# An antibody Fv against a Vibrio Sel1 repeat protein

The starting design is an antibody Fv that sits against a largely helical surface of a Sel1 repeat family protein from Vibrio. All structures and binding outcomes here are computed predictions, not measurements.

Target: MFNKRLTTVTLTGVLAVLLFAKASVGSESSAALSEQHRDVVQVLDEAYGGQPEAQLALAYRYLSGDGVEQNDEKAAEWFETAASAGSPEAQTQLGLMYFSGSGVEVSQAEAVTWIGLAAAQDYDPALDLLHWMSQAAH

Starting design: VH: QVQLQQWGAGLLKPSETLSLTCAVYGGDFSKIAVSWIRQPPGKGLEWIGEIWASGDTNYNPSLKSRVTMSVDTSKNQFSLKVSSVTAADTAVYFCARVQRPWGYMDVWGKGTTVTVSS VL: QSVLTQPPSASGTPGQRVSISCSGSSSDLERMTVWWYQQLPGTAPKLLIFSNDKFPSGVPDRFSGSKSGTSASLAISGLRSEDEADYYCAALPYFTDNVVFGTGTKVTVL

Predicted starting complex, target first:
């Protein structure tokens, strides 16, 4: 049930999660942002080398344009790589990207699938998101 | 489990357009990307470019002016066209599935030999 | 433009170790991870190594890869007659969308 988005009700639940996801990307400390920017080649090395936390970090860098040209499609690809490796944070972010159509074609089925995998790992942001999505579907 | 089958015209005259097809079996086609690679007789591999099921492309800059790639999502097929061919375009042409986001090709077609007569 | 240079040939007798180098023509090998492909005569290339030293299932463990500084290397320990093939390094340099293949090395088993 996303026709018109039920903007009042879905806005309170869905917007809160979307703002949380954006705030998470943009709320890194200035020292951490400086370190991440300085180390982008190291993050690339580690991500291409298969390290899941680096893959997640690289995905966030593409999402925000930190040390790389901003690119939602590349962000989604790196989130999927980390999500397939079992990262509940990546699964949640990828699910949000499918929900909004950021870097991927909108798919509520994909969104529920990925967020459900994160929720099965007891990842609280994913559990909260599933509850809001279930309420909106009614 | 992804498999690629490729075909196309094998003998061309100069100035004609090379046209090859690569069909994808297995996997989720909406997530597939394919590269085209060629190998002149006795020489090395040359990357021509890549295309996603979305239709997005990246071409080798040295060939970009003559190369067009396309996708037919109803048939799960990718196509390569190279215009204004010369003898220098004589090669075996491969399609290969690109493993994103890394970019390496892990599943290859068997190749299609294209000869451009003099 | 990046070019990956390999020796044109390498050889060994059965059981020996053979190494193949891959060097960038710029000095930006640190800005890429390296893949290796085996091409048996008359066949399509086959992926042996990705991400410098990782390999798909089914690749014999006598193949190994490494990258150090401006050079990458493929090694074949315990050389067998079936290893006679052409070998190519390849990469997608960081911040680019263009795959680069090395010049290729013909390995001969004597």
């Amino acid at each position: 049930m996303f026709n018109k988005r039920l903007t009042t009700v879905t806005l309170t639940g869905v917007l809160a999660v979307l703002l949380f996801a954006k705030a998470s990307v943009g709320s890194e400390s200035s020292a951490a942002l400086s370190e991440q920017h300085r180390d982008v080649v190291q993050v690339l090395d580690e991500a291409y080398g298969g390290q899941p936390e680096a893959q997640l970090a690289l995905a966030y860098r593409y999402l925000s344009g930190d040390g790389v040209e901003q690119n939602d499609e590349k962000a989604a690809e790196w989130f999927e790589t980390a999500a397939s490796a079992g990262s509940p944070e990546a699964q949640t972010q990828l699910g949000l990207m499918y929900f909004s159509g950021s870097g991927v074609e909108v798919s509520q089925a994909e969104a529920v699938t990925w967020i459900g995998l994160a929720a099965a790992q007891d990842y609280d942001p994913a559990l909260d998101l599933l509850h809001w999505m279930s309420q909106a579907a009614h | 489990q992804v498999q690629l089958q490729q075909w196309g015209a094998g003998l061309l005259k100069p100035s004609e357009t090379l046209s090859l097809t690569c069909a994808v079996y297995g996997g989720d086609f909406s997530k597939i990307a394919v590269s085209w690679i060629r190998q002149p007789p006795g020489k090395g591999l040359e990357w021509i470019g890549e295309i996603w099921a979305s239709g997005d492309t990246n071409y080798n800059p040295s060939l970009k002016s003559r190369v067009t790639m396309s996708v037919d999502t109803s048939k799960n097929q990718f196509s390569l066209k190279v215009s204004s061919v010369t003898a220098a375009d004589t090669a075996v042409y491969f399609c290969a599935r690109v493993q994103r986001p890394w970019g390496y090709m892990d599943v290859w077609g068997k190749g299609t030999t294209v000869t451009v007569s003099s | 433009q990046s070019v990956l240079t390999q020796p044109p040939s390498a050889s060994g007798t059965p059981g020996q170790r053979v190494s193949i180098s891959c060097s960038g023509s710029s000095s930006d090998l640190e800005r890429m991870t390296v893949w290796w492909y085996q091409q048996l005569p008359g066949t399509a290339p086959k992926l042996l190594i990705f991400s410098n030293d990782k390999f798909p299932s089914g690749v014999p463990d006598r193949f190994s890869g490494s990258k150090s500084g401006t050079s990458a290397s493929l090694a074949i320990s315990g050389l067998r007659s079936e290893d006679e093939a052409d070998y190519y390094c390849a990469a997608l340099p960081y911040f680019t969308d263009n795959v680069v293949f090395g010049t290729g090395t013909k390995v001969t088993v004597l």

Binder residues carry H: for the heavy chain or L: for the light chain, and target residues have no prefix. Numbering runs sequentially along each chain.

One side of the site is rich in glutamate. There H:Arg100 forms a salt bridge with Glu77, H:Lys31 pairs with Glu80 and Glu110, H:Asp56 lies near Glu73, and L:Asp97 pairs with Lys74. In the middle, H:Pro101 rests on Trp78, while H:Trp102, L:Thr33 and L:Ser51 gather around Tyr48. On the other side, L:Tyr94 and L:Phe95 cover a more hydrophobic patch around Leu44.

Each variant is built from, and compared with, the template, meaning the best design so far.

## The surface from Glu73 to Trp78

Once H:Arg100Tyr is made, the binder is predicted to grip the target far more loosely than the template does. This CDR-H3 arginine both lies against Glu77 and pairs with its charge. Tyrosine offers bulk but no positive charge, which probably explains the loss, although the variant has no reliable pose to inspect.

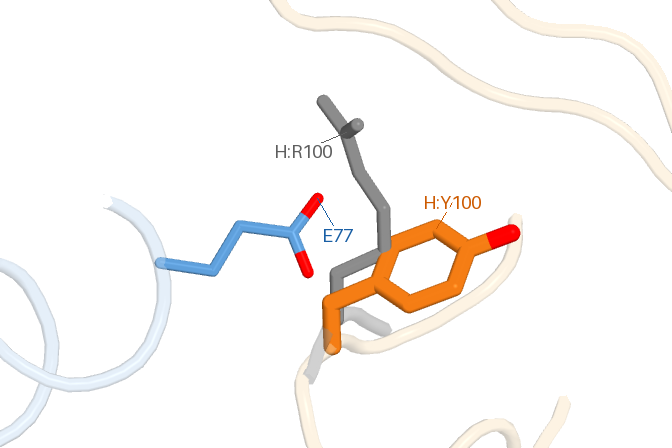
H:Arg100Tyr is overlaid on the template's pose beside Glu77, with the old side chain gray, the new one orange and the target blue. Each close-up shows one of several predicted models, with close polar atoms joined by dashes; only those that persist from model to model count as bonds in the text.

H:Asp56Thr seems to help predicted binding greatly. The aspartate in CDR-H2 holds a negative charge close to Glu73, whereas neutral threonine makes a hydrogen bond to it. Neighbors gain contacts too: H:Trp52 settles against Glu73 and Glu77, and H:Pro101 against Glu77. Relieving the repulsion plausibly lets these loops sit closer. This variant becomes the template.

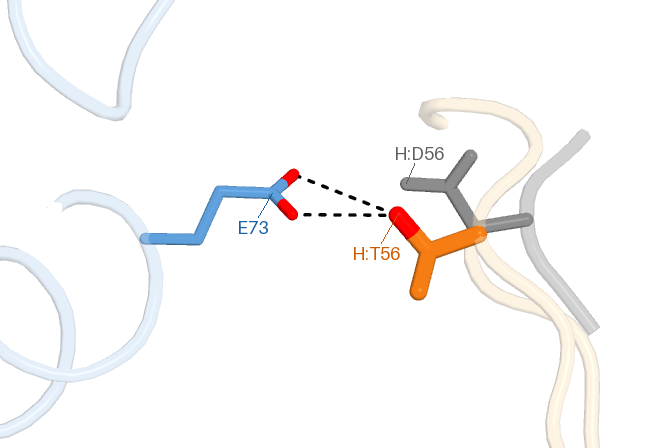
H:Asp56Thr is shown next to Glu73.

Consider L:Asp97Ile. Relative to the template, the computed affinity is sharply lowered. The replacement removes the CDR-L3 carboxylate that pairs with Lys74, and the binder can no longer be placed with confidence. The likely lesson is that charge must be matched locally, since even an acidic surface can include a lysine that needs a partner.

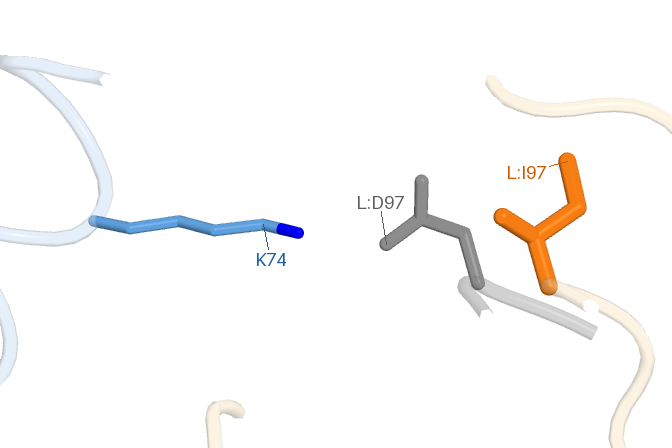
L:Asp97Ile is laid onto the template's pose near Lys74.

With H:Pro101Ile, the binder is expected to bind much less avidly. Proline fits against Glu77 and Trp78, and its ring restricts the backbone of CDR-H3. Branched isoleucine may alter the loop's shape or fit poorly here, but without a dependable pose these explanations cannot be separated.

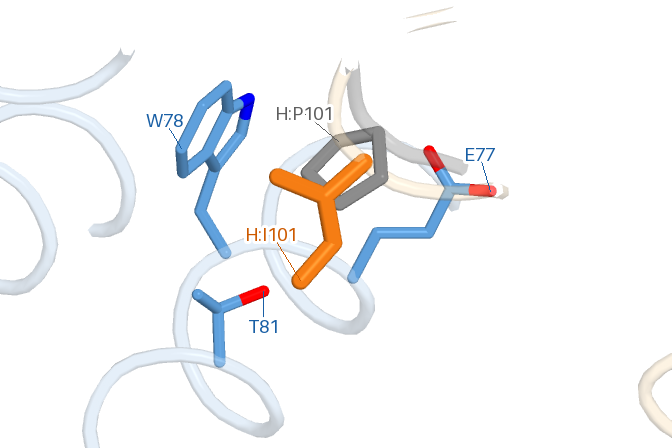
H:Pro101Ile is superimposed on the template's pose with Glu77, Trp78 and Thr81.

## Around Tyr48 and across to Glu77

For the binder carrying L:Lys54Leu, the modelled association is on par with the template's. The CDR-L2 lysine only grazes Gly49, and leucine merely brushes Tyr48 and Gly49, so neither seems to contribute much. H:Trp102 loses its hydrogen bond to the Tyr48 backbone at no evident net cost. The template keeps lysine.

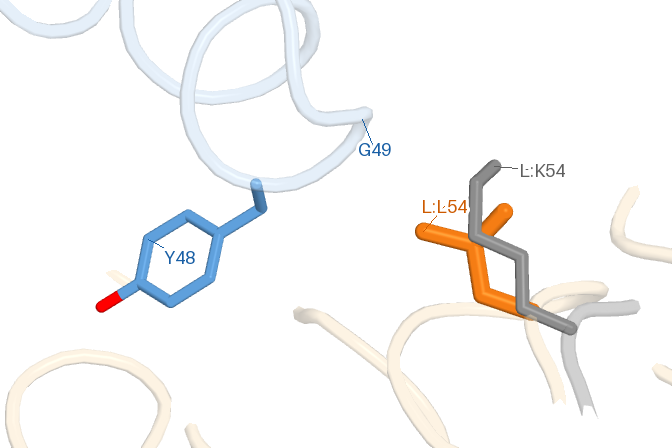
L:Lys54Leu is shown beside Tyr48 and Gly49.

Once H:Trp102Tyr is made, the binder is predicted to hold the target more tightly than the template does. Tryptophan lies against Tyr48 and Thr81 and donates a hydrogen bond to the Tyr48 backbone. Tyrosine gives up that bond but keeps the packing, adds contact with Trp78 and hydrogen-bonds to Gln55. A smaller ring with a polar tip appears to suit this space between helices better. The replacement is carried forward.

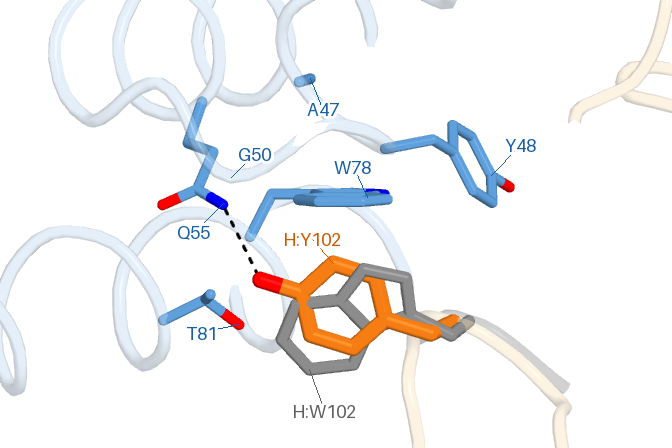
H:Trp102Tyr appears among Tyr48, Gln55, Trp78 and Thr81.

H:Trp52Arg seems to improve computed binding. In the current template, this CDR-H2 tryptophan leans on Glu77 without balancing its charge. Arginine forms a salt bridge with Glu77 and rests against Glu73. A long, positive side chain is a natural match for two glutamates, which probably accounts for the gain. This replacement also joins the template.

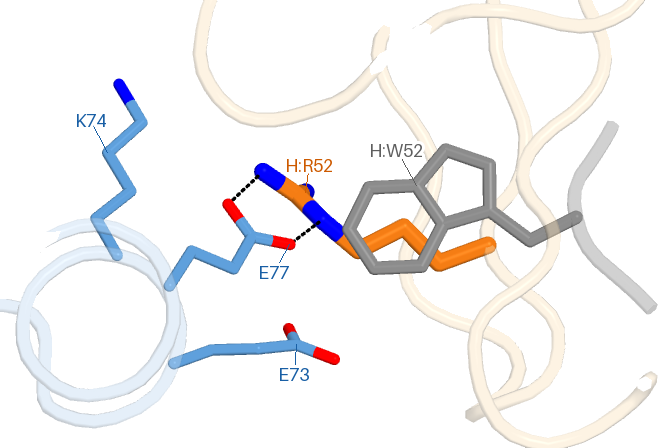
H:Trp52Arg is drawn with Glu73, Lys74 and Glu77.

## The Leu44 helix and the heavy-chain margins

Consider L:Tyr94Ser. Against the template, the predicted affinity is lowered. The CDR-L3 tyrosine spreads over Leu44, Asp45 and Tyr48 and hydrogen-bonds to Asp45, while serine, apparently too short, makes no lasting contact. L:Phe95 trades Val41 for Asp45 and Tyr48, and L:Ser51 loses its hydrogen bond to the Tyr48 backbone. The rearrangement does not seem to make up for the missing ring.

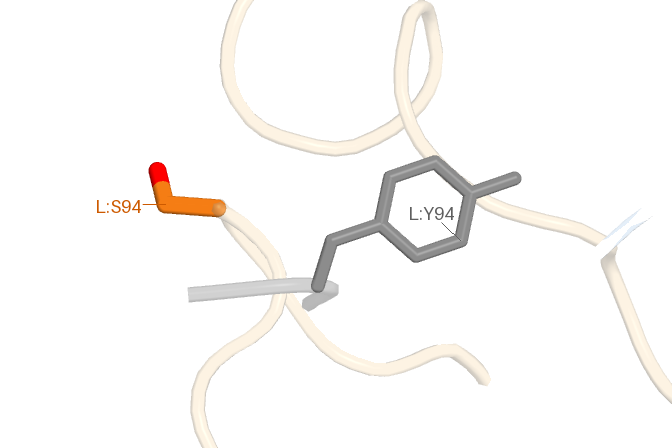
L:Tyr94Ser is shown with the template laid onto the variant's pose and no target residue near enough to draw.

With H:Asp28Ser, the model suggests that the binder may well bind just as before. Neither residue at this CDR-H1 position keeps in contact with the target. Removing a negative charge evidently does little when it faces no target carboxylate, and the aspartate stays.

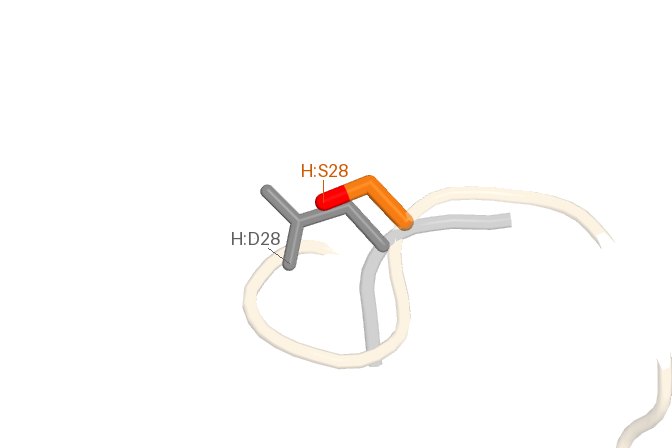
H:Asp28Ser is shown with no target residue in drawing range.

For the binder carrying L:Tyr94Phe, the predicted association roughly matches the template's. Phenylalanine preserves the packing against Leu44, Asp45 and Tyr48 but lacks the hydroxyl that bonds to Asp45. This suggests that the ring does most of the work, though a new salt bridge from L:Lys67 to Asp45 may offset the lost bond. Tyrosine is retained.

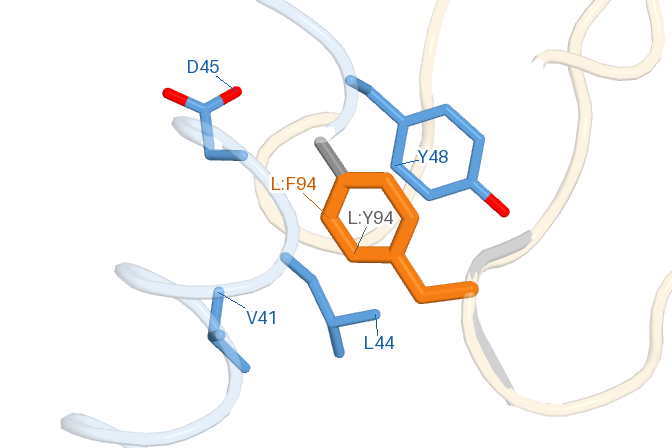
L:Tyr94Phe is seen alongside Val41, Leu44, Asp45 and Tyr48.

Once L:Tyr94Ile is made, the expected grip is looser than the template's. Isoleucine loses the tyrosine's contacts and only skims Val41, while L:Phe95 loses its own packing there. Read alongside serine and phenylalanine, this implies that neither a hydroxyl nor hydrophobicity is enough. The position seems to need the reach and flat face of an aromatic ring.

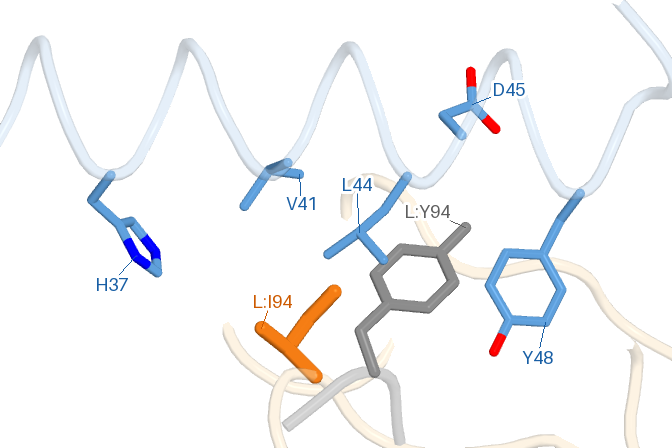
L:Tyr94Ile is drawn with His37, Val41, Leu44, Asp45 and Tyr48.

H:Gln99Glu seems not to matter for modelled binding. Although it directly precedes H:Arg100, neither glutamine nor glutamate engages the target steadily. The added charge is presumably tolerated for that reason, and the template is unchanged.

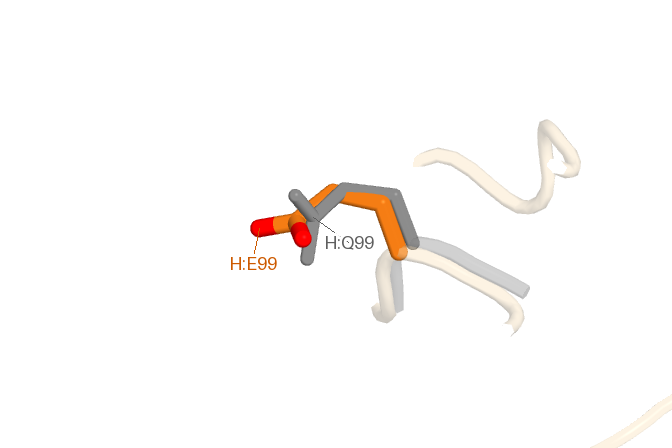
H:Gln99Glu appears without target residues, none being close enough to draw.

Consider L:Leu92Phe. Compared with the template, the computed affinity is neither clearly raised nor lowered. Both side chains rest against Tyr48, so the larger ring finds no additional partner. Elsewhere, H:Arg100 comes near the like charge of Lys74, with no apparent net effect. Leucine remains in place.

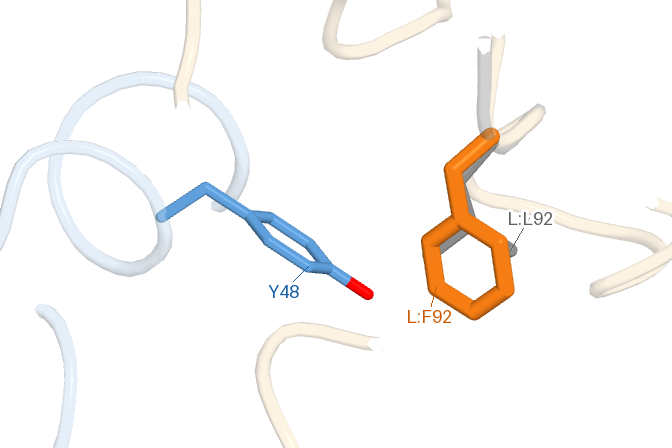
L:Leu92Phe is shown beside Tyr48.

## The heavy-chain face of the interface

With H:Ser54Gly, the binder is predicted to bind about as avidly as before. Glycine loses the serine's hydrogen bond to Glu73, while L:Lys67 gains a salt bridge with Asp45. The two changes may cancel, or the bond may be dispensable because H:Arg52 and H:Thr56 already engage Glu73. The template keeps serine.

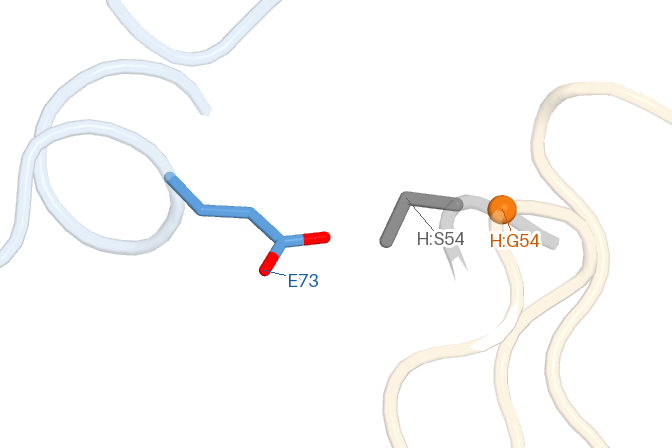
H:Ser54Gly is pictured with Glu73.

For the binder carrying H:Tyr102Pro, the modelled association is strongly disfavored relative to the template. Proline still meets Tyr48 but loses the packing against Trp78 and Thr81 and the hydrogen bond to Gln55. It probably cannot span the space that tyrosine or tryptophan fills, and a second consecutive proline may also strain the loop.

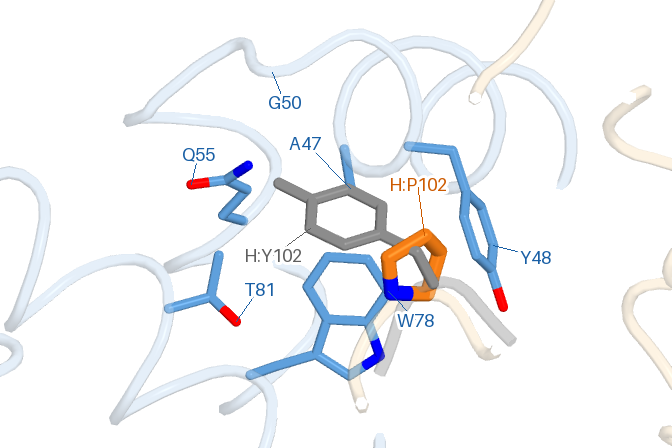
H:Tyr102Pro is shown amid Tyr48, Gln55, Trp78 and Thr81.

Once H:Arg52Glu is made, the binder is expected to hold the target far more loosely than the template does. The salt bridge with Glu77 gives way to two negative charges side by side. H:Ser54 and H:Thr56 also lose their hydrogen bonds to Glu73, and H:Arg100 loses its packing against Glu77. Positive arginine, neutral tryptophan and negative glutamate thus rank in that order, as charge complementarity would suggest.

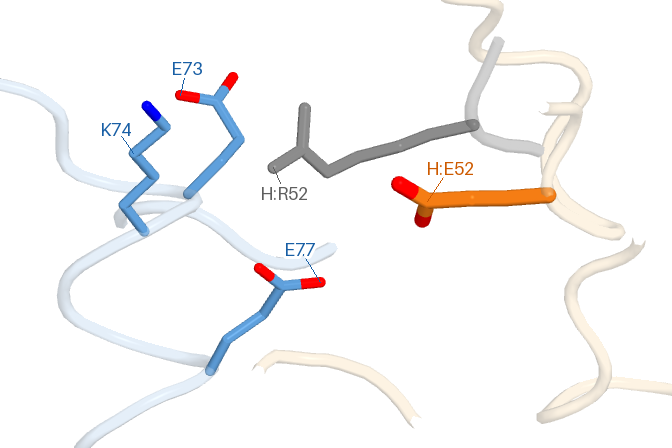
H:Arg52Glu is shown with Glu73, Lys74 and Glu77.

## The interface as a whole

The best design carries H:Trp52Arg + H:Asp56Thr + H:Trp102Tyr. It is predicted to bind far better than the starting design, and its interface is modelled with confidence.

Final design: VH: QVQLQQWGAGLLKPSETLSLTCAVYGGDFSKIAVSWIRQPPGKGLEWIGEIRASGTTNYNPSLKSRVTMSVDTSKNQFSLKVSSVTAADTAVYFCARVQRPYGYMDVWGKGTTVTVSS VL: QSVLTQPPSASGTPGQRVSISCSGSSSDLERMTVWWYQQLPGTAPKLLIFSNDKFPSGVPDRFSGSKSGTSASLAISGLRSEDEADYYCAALPYFTDNVVFGTGTKVTVL

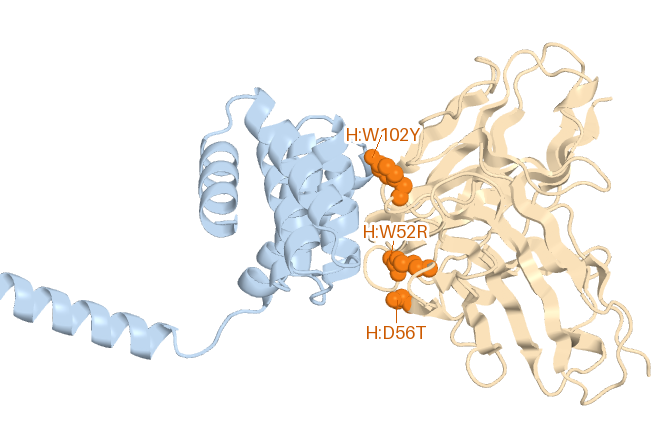
The final complex has the target in pale blue, the binder in pale orange and the side chains that differ from the start as orange spheres.

On the charged side, the predictions favor arginines at H:52 and H:100 to pair with Glu77, a neutral hydrogen-bonding residue such as threonine at H:56 for Glu73, and aspartate at L:97 for Lys74. In the middle, they favor proline at H:101 against Trp78, followed by tyrosine at H:102 to reach Tyr48, Gln55, Trp78 and Thr81. Over Leu44, they favor an aromatic ring at L:94, either tyrosine or phenylalanine.

Positions H:28, H:54, H:99, L:54 and L:92 each tolerate the one replacement tried. The predictions argue against placing acidic side chains opposite Glu73 or Glu77, exchanging the salt bridges at H:100 or L:97 for uncharged bulk, and giving up the rings at H:101, H:102 or L:94.